Client: Which surface of the target, the bacterial ferric uptake regulation protein, does this antibody fragment cover?

Target: MLNENSYEEIIDELRKIVKQKGLKYTEQREIVLSILLHAKEHLTAEEIYNQIKKDYPTSNVGIATVYRALSFLEEVDLITSITFGTEGKKYESNSKSHHDHLICTQCARIIEFIDEEIEKRQEKIAKNNKFKITSHTMQLYGVCENCQK

Starting design: VH: DVQLQESGPSLVKPSQTLSLTCSVTGDIDEYDDYSWIRKFPGNRLEYMGFVVSGGLTIYNPSLKSRISITRDTSKNQYYLDLNSVTTEDTATYYCANNELKYWGQGTLVTVSA VL: DIVLTQSPATLSVTPGNSVSLSCRASQSIGKYLHWYQQKSHESPRLLIKYASELESGIPSRFSGSGSGTDFTLSINSVETEDFGMYFCQQSDALPLTFGGGTKLEIK

Folding the sequences together gives this model.
């Protein structure tokens, strides 16, 4: 979970990006980002929309607007998505500590992990190729224990 | 303010693909998206879907296997393909902006042998 | 899909009188209901957004009310230019859906 100062810094980043791109400021993008910054789990667009209706009942944010905001926020690298099934997506903010994912293709369960040995091997591969890693994402798709039964 | 205009053939034969273009001008940005809507004889409106700037498509499930909406941002054009049409696809086709505030003039497409 | 039922199907009115058009949703949609006018050979024109917010450039004789499942479009002192079709549209769930329309015609 983020402290209040970190939340404000990320919202200010969004405002700066919107201004730099010459776009009109939109409250809708901030609202969607704020929901994800406070979320403990990955959320679908519809889960985000339902939370907006609870937390921002006077706002003018329809379901299609949530999809548009998510697309923008992902393109400007403030959020990340994980695909499950054929077209389903869950979203999270990029402000969380780095982690990798195990994704169940049957029930869409997401298990977050960090393994220091994997991280070290990735760095060794980069050094052996004179490559500087600036970011990475590892997503492993399979079948969870419950779905194997 | 944006201006939208639909274009494409007005007559399509059954089993063929209906293909339309929405051309957008005016006060646009690279993150805008546009929807397709059609109006059947008898005044029934049907929302068809849209594609957002990141490539995510949202389609009406009633059209799911037949519809494709794509875009060319360099031309500010949005494309509708509807496969395997029947006479029941005869309608006036509109494109509209994301708030459904600005609409094109519409184009009547008749599906007939 | 959320079904929007508009009534009456046709409403005849003498210019100068006031009318109300009804839209009922098959489930609660909060305030996420919008009203459109469509005249012959024209594209739909947005009148009211979010149940009650008058769109810029729309005459103040138009107003909207309601929330949840029951919504009303009101036209105070109908003018001859107001005759045509009126549709409601919901934005609470995908696919977005429209009502079947109400035809407003001269009495």
């Amino acid at each position: 979970m983020l402290n209040e100062n970190s939340y404000e810094e990320i919202i200010d980043e969004l405002r700066k990006i919107v201004k730099q791109k010459g776009l009109k400021y939109t409250e809708q993008r901030e609202i969607v980002l704020s929901i994800l910054l406070h979320a403990k789990e990955h959320l679908t667009a519809e889960e985000i929309y339902n939370q907006i209706k609870k937390d921002y009942p006077t706002s003018n944010v329809g379901i299609a607007t949530v999809y548009r905001a998510l697309s923008f926020l992902e393109e400007v690298d403030l959020i990340t998505s994980i695909t499950f099934g054929t077209e389903g997506k869950k979203y999270e903010s990029n402000s969380k500590s780095h982690h990798d994912h195990l994704i169940c293709t049957q029930c869409a369960r997401i298990i977050e992990f960090i393994d220091e040995e994997i991280e070290k091997r990735q760095e060794k591969i980069a050094k052996n190729n004179k490559f500087k890693i600036t970011s990475h994402t590892m997503q492993l798709y399979g079948v969870c224990e419950n779905c194997q039964k | 303010d944006v201006q939208l205009q639909e274009s494409g053939p007005s007559l399509v034969k059954p089993s063929q693909t209906l293909s339309l273009t929405c051309s957008v001008t005016g006060d646009i940005d690279e993150y805008d998206d546009y929807s397709w809507i059609r109006k059947f004889p008898g005044n029934r409106l049907e929302y068809m879907g849209f594609v957002v700037s990141g490539g995510l498509t949202i389609y009406n499930p009633s059209l799911k296997s037949r519809i494709s909406i794509t875009r060319d941002t360099s031309k500010n054009q949005y494309y509708l393909d509807l496969n395997s049409v029947t006479t029941e696809d005869t309608a006036t086709y509109y494109c509209a902006n994301n708030e459904l505030k600005y609409w094109g003039q519409g184009t009547l497409v008749t599906v007939s042998a | 899909d959320i079904v929007l039922t508009q009534s009456p199907a046709t409403l005849s009115v003498t210019p100068g009188n006031s009318v109300s058009l009804s839209c009922r949703a098959s489930q609660s949609i909060g305030k996420y209901l919008h009203w459109y006018q469509q005249k012959s050979h024209e594209s739909p024109r947005l009148l009211i957004k979010y149940a009650s917010e008058l769109e810029s450039g729309i005459p103040s004789r138009f107003s909207g009310s309601g929330s949840g499942t029951d919504f009303t479009l009101s036209i105070n002192s109908v003018e001859t230019e107001d005759f045509g079709m009126y549709f409601c549209q919901q934005s609470d769930a995908l696919p977005l859906t429209f009502g079947g329309g109400t035809k407003l015609e001269i009495k």

Consultant: Mainly the helix running from I63 to E75 and the loop before it. The heavy chain sits around target Y67, R68 and E75, and the light chain around Y49, K53 and N60. Numbering is sequential along each chain. Every structure and binding outcome here is computed, not measured.

Client: The first design has heavy-chain E30P and V52L. E30 has no steady contact, while V52 rests against target R68 and S71. How does it bind compared with the start?

Consultant: More tightly, by prediction, so it becomes the running best. P30 grazes target L23, and L52 adds Y67 to valine's contacts. The longer hydrophobic side chain may fill that space better, though either change could be responsible.

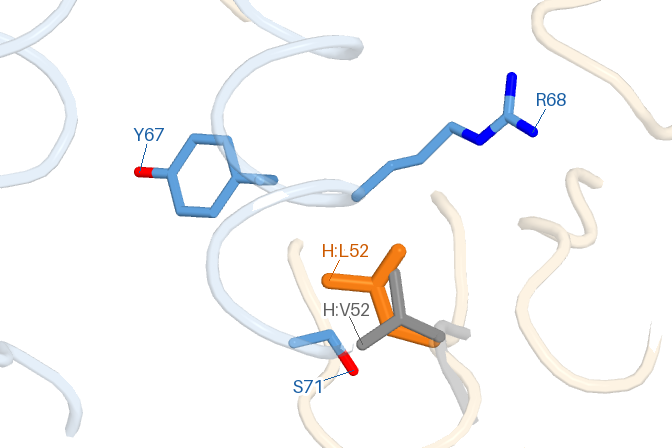
Heavy-chain V52L beside target Y67, R68 and S71, with the old side chain gray, the new one orange and target residues blue. Throughout, dashed lines are the polar contacts of just the one model drawn; a bond that most other predictions lack is treated as absent in the text.

Client: Take heavy-chain G54L with light-chain Y32W. G54's backbone hydrogen-bonds to target S71 and E75; Y32 lies against Y49, K53, V61 and G62. Positive, negative or null for affinity?

Consultant: Strongly negative, the predictions say. No reliable binding arrangement emerges, so there are no new contacts to read. Both changes add bulk where the fit may already be close.

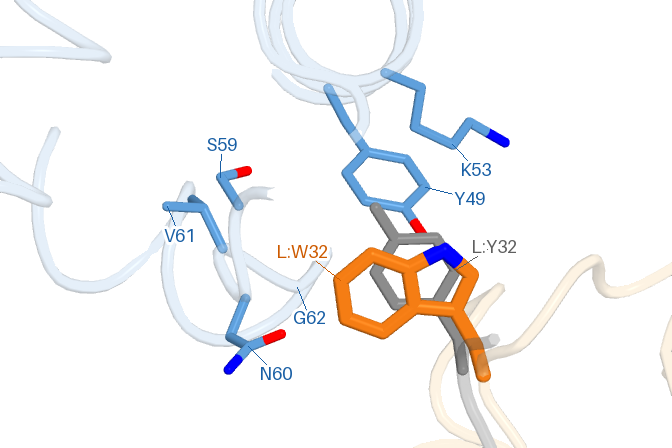
Light-chain Y32W with target Y49, K53 and S59 through G62.

Client: Heavy-chain P30 and N98 only brush target L23 and R68, respectively. Does a design with P30L and N98S outperform the running best?

Consultant: No, it is predicted to underperform. S98 hydrogen-bonds to R68, but L30 finds no steady partner, and heavy-chain G54 loses its bond to target E75. Proline's rigidity may have been helping to shape its loop.

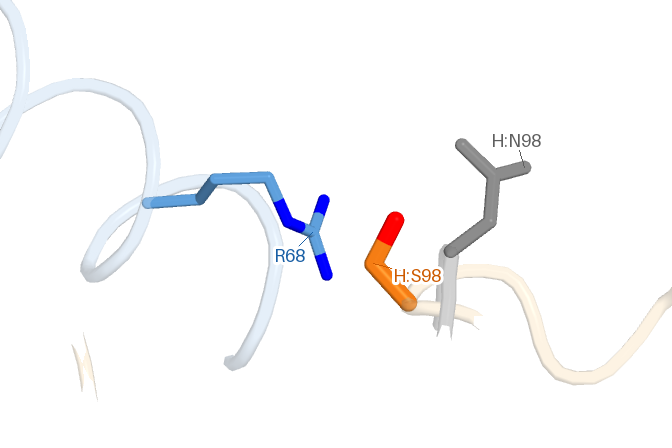
Heavy-chain N98S beside target R68.

Client: Heavy-chain E99 contacts target T65 and salt-bridges R68. Light-chain K31 hydrogen-bonds to N60 and the backbone of T58 and S59. True or false: E99D with K31H changes binding very little.

Consultant: False; predicted binding deteriorates. H31 keeps the S59 and N60 bonds, but D99 has no lasting contact. Aspartate preserves the charge yet is one carbon shorter, perhaps too short to reach.

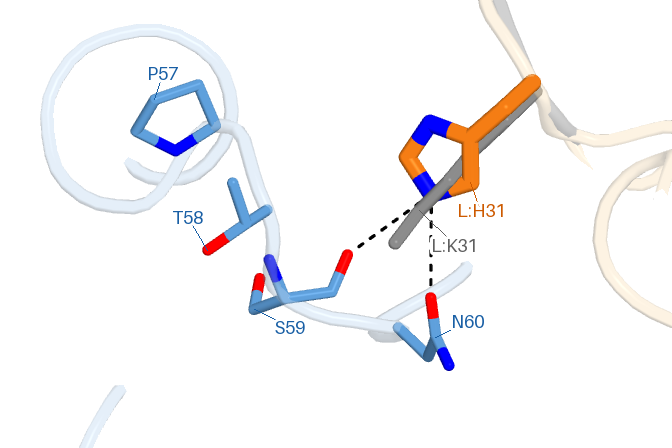
Light-chain K31H beside target P57 through N60.

Client: Would binding be better or worse after heavy-chain L52D and light-chain K31S? L52 leans on target Y67, R68 and S71, and K31 still holds the T58 to N60 loop.

Consultant: Much worse, apparently: the computed complex has no dependable arrangement. Burying a charge where leucine sat is probably costly, and serine may fall short of the loop.

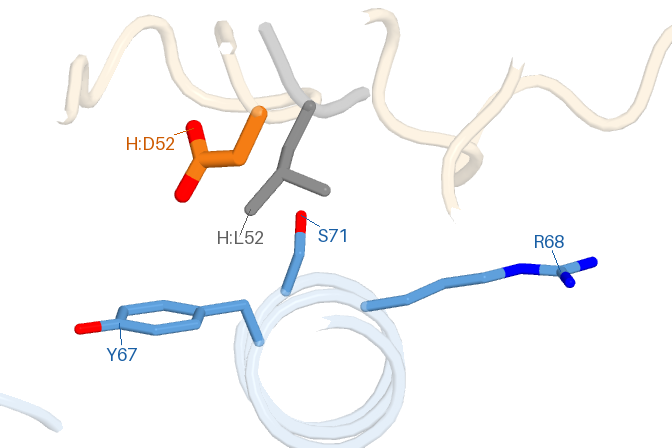
Heavy-chain L52D with target Y67, R68 and S71.

Client: Now heavy-chain N98G joins light-chain K31H. N98 skims target R68, and K31 has those same loop bonds. How does this design compare?

Consultant: It is expected to bind more tightly and becomes the running best. G98's backbone hydrogen-bonds to R68, perhaps because removing the side chain allows a closer approach. H31 again bonds to S59 and N60. Since K31H appears in both designs, E99D looks the likelier cause of the earlier setback.

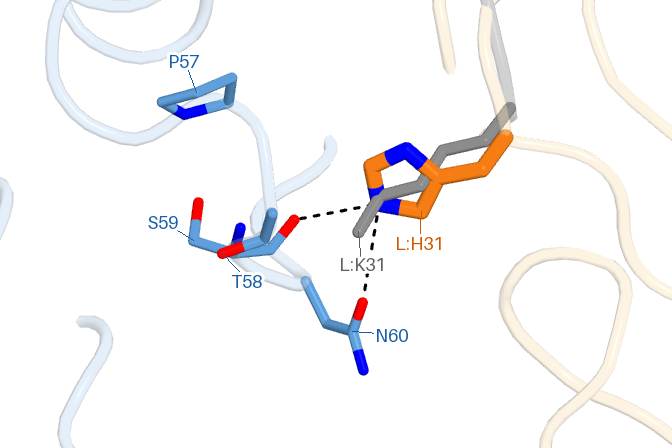
Light-chain K31H against target P57, T58, S59 and N60.

Client: How do you rate heavy-chain L52Y with light-chain Y50H? L52 now touches target Y67 and S71; Y50 rests on N60 and hydrogen-bonds to its backbone.

Consultant: Heavily negative for predicted affinity. Y52 adds bonds to the backbone of target A64 and R68, but H50 loses the N60 bond, and heavy-chain F50 leaves target Y67. The larger ring at 52 may disturb its neighbours.

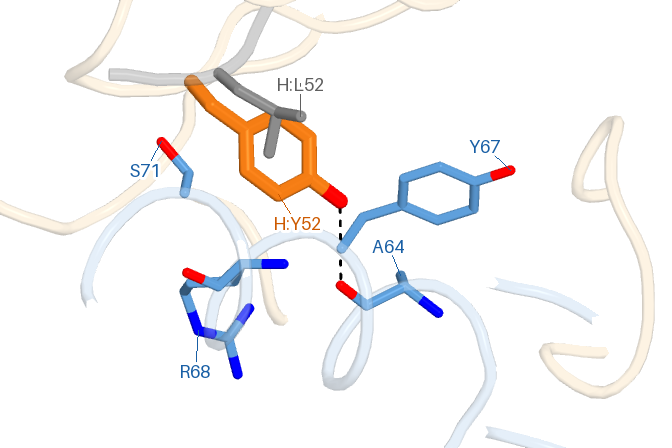
Heavy-chain L52Y among target A64, Y67, R68 and S71.

Client: Light-chain Y50 holds target N60, and L94 sits against I63 and Y67. Does Y50Q with L94F beat the running best?

Consultant: No, it falls far behind in the predictions, with no convincing placement on the target. Glutamine gives up a flat ring and phenylalanine may crowd the helix, but their effects cannot be separated.

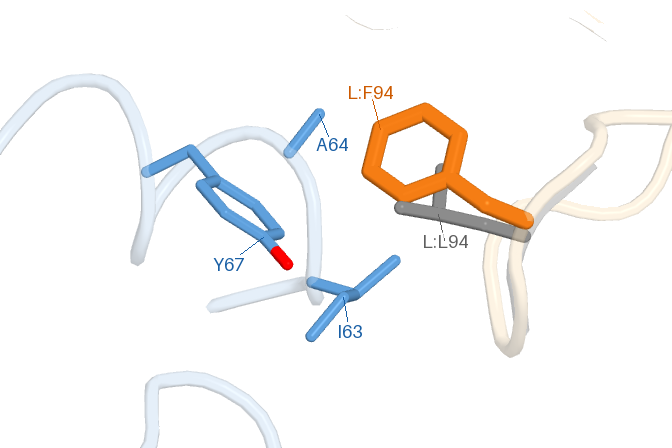
Light-chain L94F with target I63, A64 and Y67.

Client: Heavy-chain D33 salt-bridges target R68, and heavy-chain L56 touches K89. True or false: D33S with L56Q makes little difference.

Consultant: False; predicted binding improves, and this becomes the running best. S33 nestles against R68, Q56 stays on K89, and heavy-chain L52 regains R68. Salt bridges from heavy-chain positions 32 and 33 both disappear, so close fit may matter more than charge here. Polar glutamine may also suit a lysine neighbour.

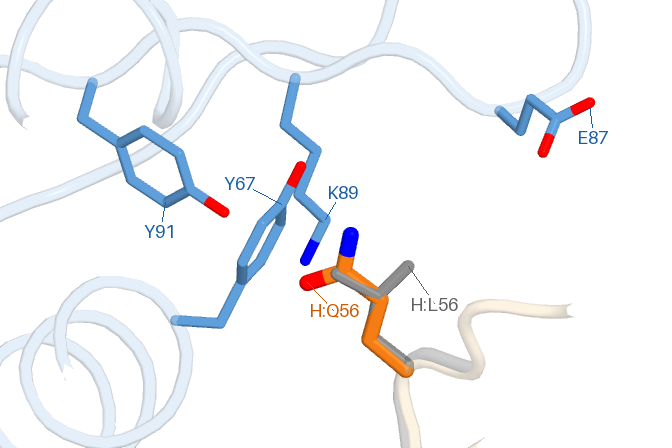
Heavy-chain L56Q near target Y67, E87, K89 and Y91.

Client: Better or worse after heavy-chain L52F and light-chain Y50W? L52 contacts target Y67, R68 and S71, and Y50 retains its hold on N60.

Consultant: Far worse, as modelled. F52 keeps only Y67, while W50 touches N60 and V61 without the hydrogen bond. Heavy-chain Y31 leaves target K21 and L23, suggesting that the bigger rings shift the binder.

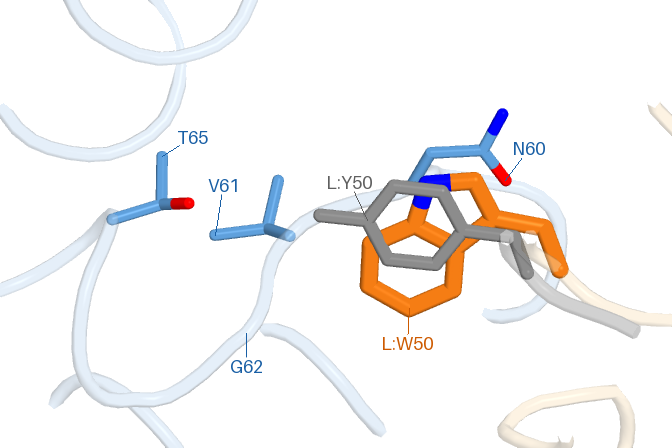
Light-chain Y50W beside target N60, V61, G62 and T65.

Client: From those same contacts, how does heavy-chain L52R with light-chain Y50Q bind relative to the running best?

Consultant: Much more weakly, by prediction. R52 hydrogen-bonds to target S71, Y91 and the Y67 backbone, but brings its positive charge near K89, which probably repels it. Q50 lacks the N60 bond, and heavy-chain Y31 again leaves K21 and L23.

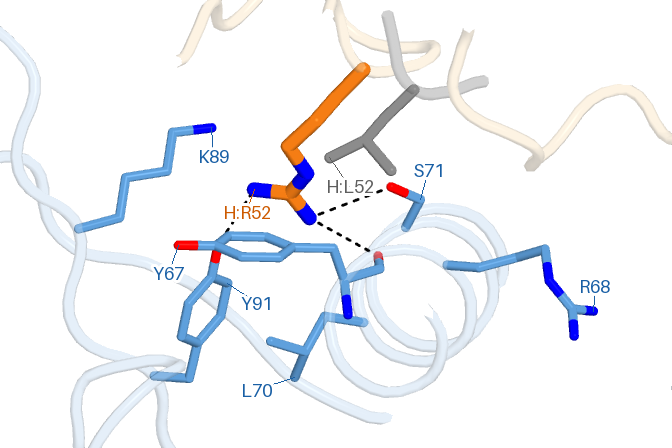
Heavy-chain L52R among target Y67, R68, L70, S71, K89 and Y91.

Client: Light-chain Y32 lies against target Y49, K53, V61 and G62, and light-chain A93 grazes I63. What is your rating for Y32H with A93K?

Consultant: Null, most likely; predicted affinity is similar, so the running best stays. H32 keeps Y49 and K53, hydrogen-bonding to Y49 and the V61 backbone, while K93 hardly meets I63. A smaller polar ring seems an adequate substitute.

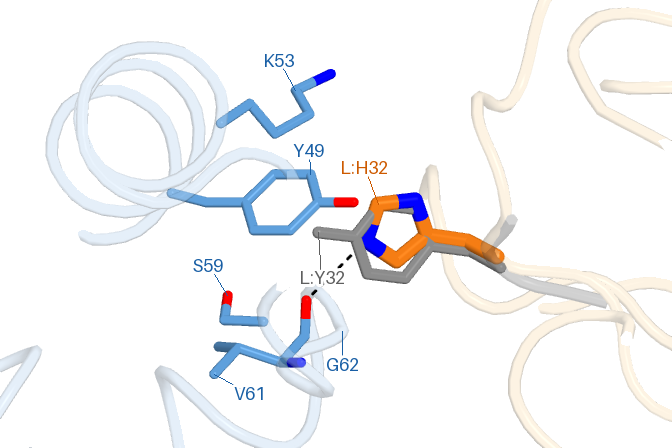
Light-chain Y32H with target Y49, K53, S59, V61 and G62.

Client: Heavy-chain S33 touches target R68, and light-chain E53 hydrogen-bonds to N60. Does S33Y with E53N outperform the running best?

Consultant: No, it is expected to underperform. Y33 adds contact with target A64, but N53 scarcely reaches N60, and heavy-chain S53 and G54 lose their bonds to E75. The tyrosine may push that binder loop away.

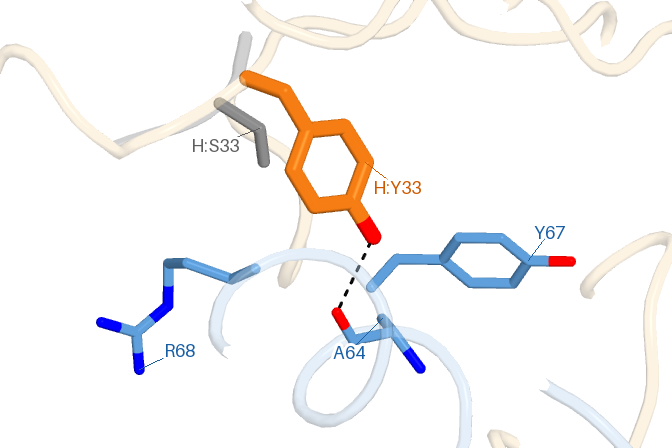
Heavy-chain S33Y beside target A64, Y67 and R68.

Client: Heavy-chain Y31 hydrogen-bonds to target K21 and touches L23, F72 and E75; light-chain Y50 holds N60. True or false: Y31N with Y50F barely changes binding.

Consultant: False; computed binding deteriorates. N31 keeps only F72, and the heavy-chain bonds to E75 go too. Asparagine seems too small to span the patch. F50 still touches N60 but, lacking the hydroxyl, loses the backbone bond.

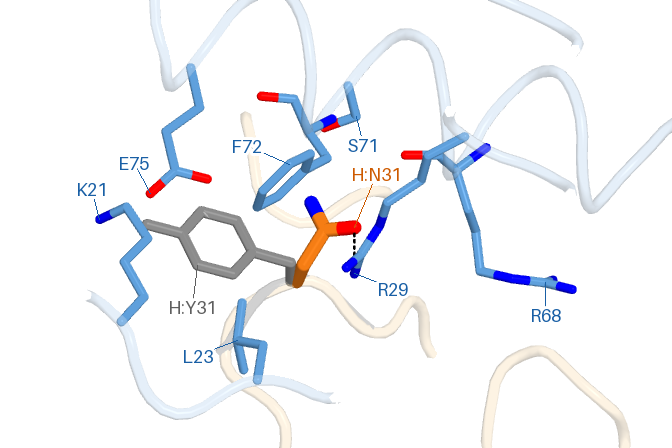
Heavy-chain Y31N with target K21, L23, R29, R68, S71, F72 and E75.

Client: Which design is best overall?

Consultant: The one with heavy-chain E30P, D33S, V52L, L56Q and N98G, plus light-chain K31H. It is predicted to bind far better than the start, with a confidently modelled interface.

Final design: VH: DVQLQESGPSLVKPSQTLSLTCSVTGDIDPYDSYSWIRKFPGNRLEYMGFVLSGGQTIYNPSLKSRISITRDTSKNQYYLDLNSVTTEDTATYYCANGELKYWGQGTLVTVSA VL: DIVLTQSPATLSVTPGNSVSLSCRASQSIGHYLHWYQQKSHESPRLLIKYASELESGIPSRFSGSGSGTDFTLSINSVETEDFGMYFCQQSDALPLTFGGGTKLEIK

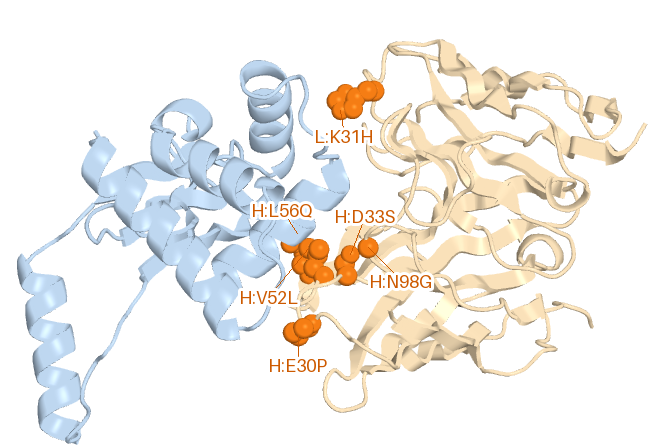
The whole final complex, target pale blue and binder pale orange, with side chains that differ from the start as orange spheres.

Client: What does this target want from a binder?

Consultant: Changes came in pairs, so individual preferences are inferences. On the heavy chain, the predictions favor leucine at 52 against target Y67, R68 and S71, small residues at 33 and 98 beside R68, and tyrosine at 31 across K21, L23 and F72. They also favor keeping S53 and G54 bonded to S71 and E75.

On the light chain, they favor Y50, E53 and H31 hydrogen-bonding around target N60, tyrosine or histidine at 32 beside Y49 and K53, and leucine at 94 against I63 and Y67. Light-chain D92, never varied, salt-bridges K53.

They argue against charged or aromatic residues at heavy-chain 52, bulk at 33 or 54, shortening E99, and replacing light-chain Y50. An extra hydrogen bond is no guarantee of a predicted gain when neighbouring contacts are lost.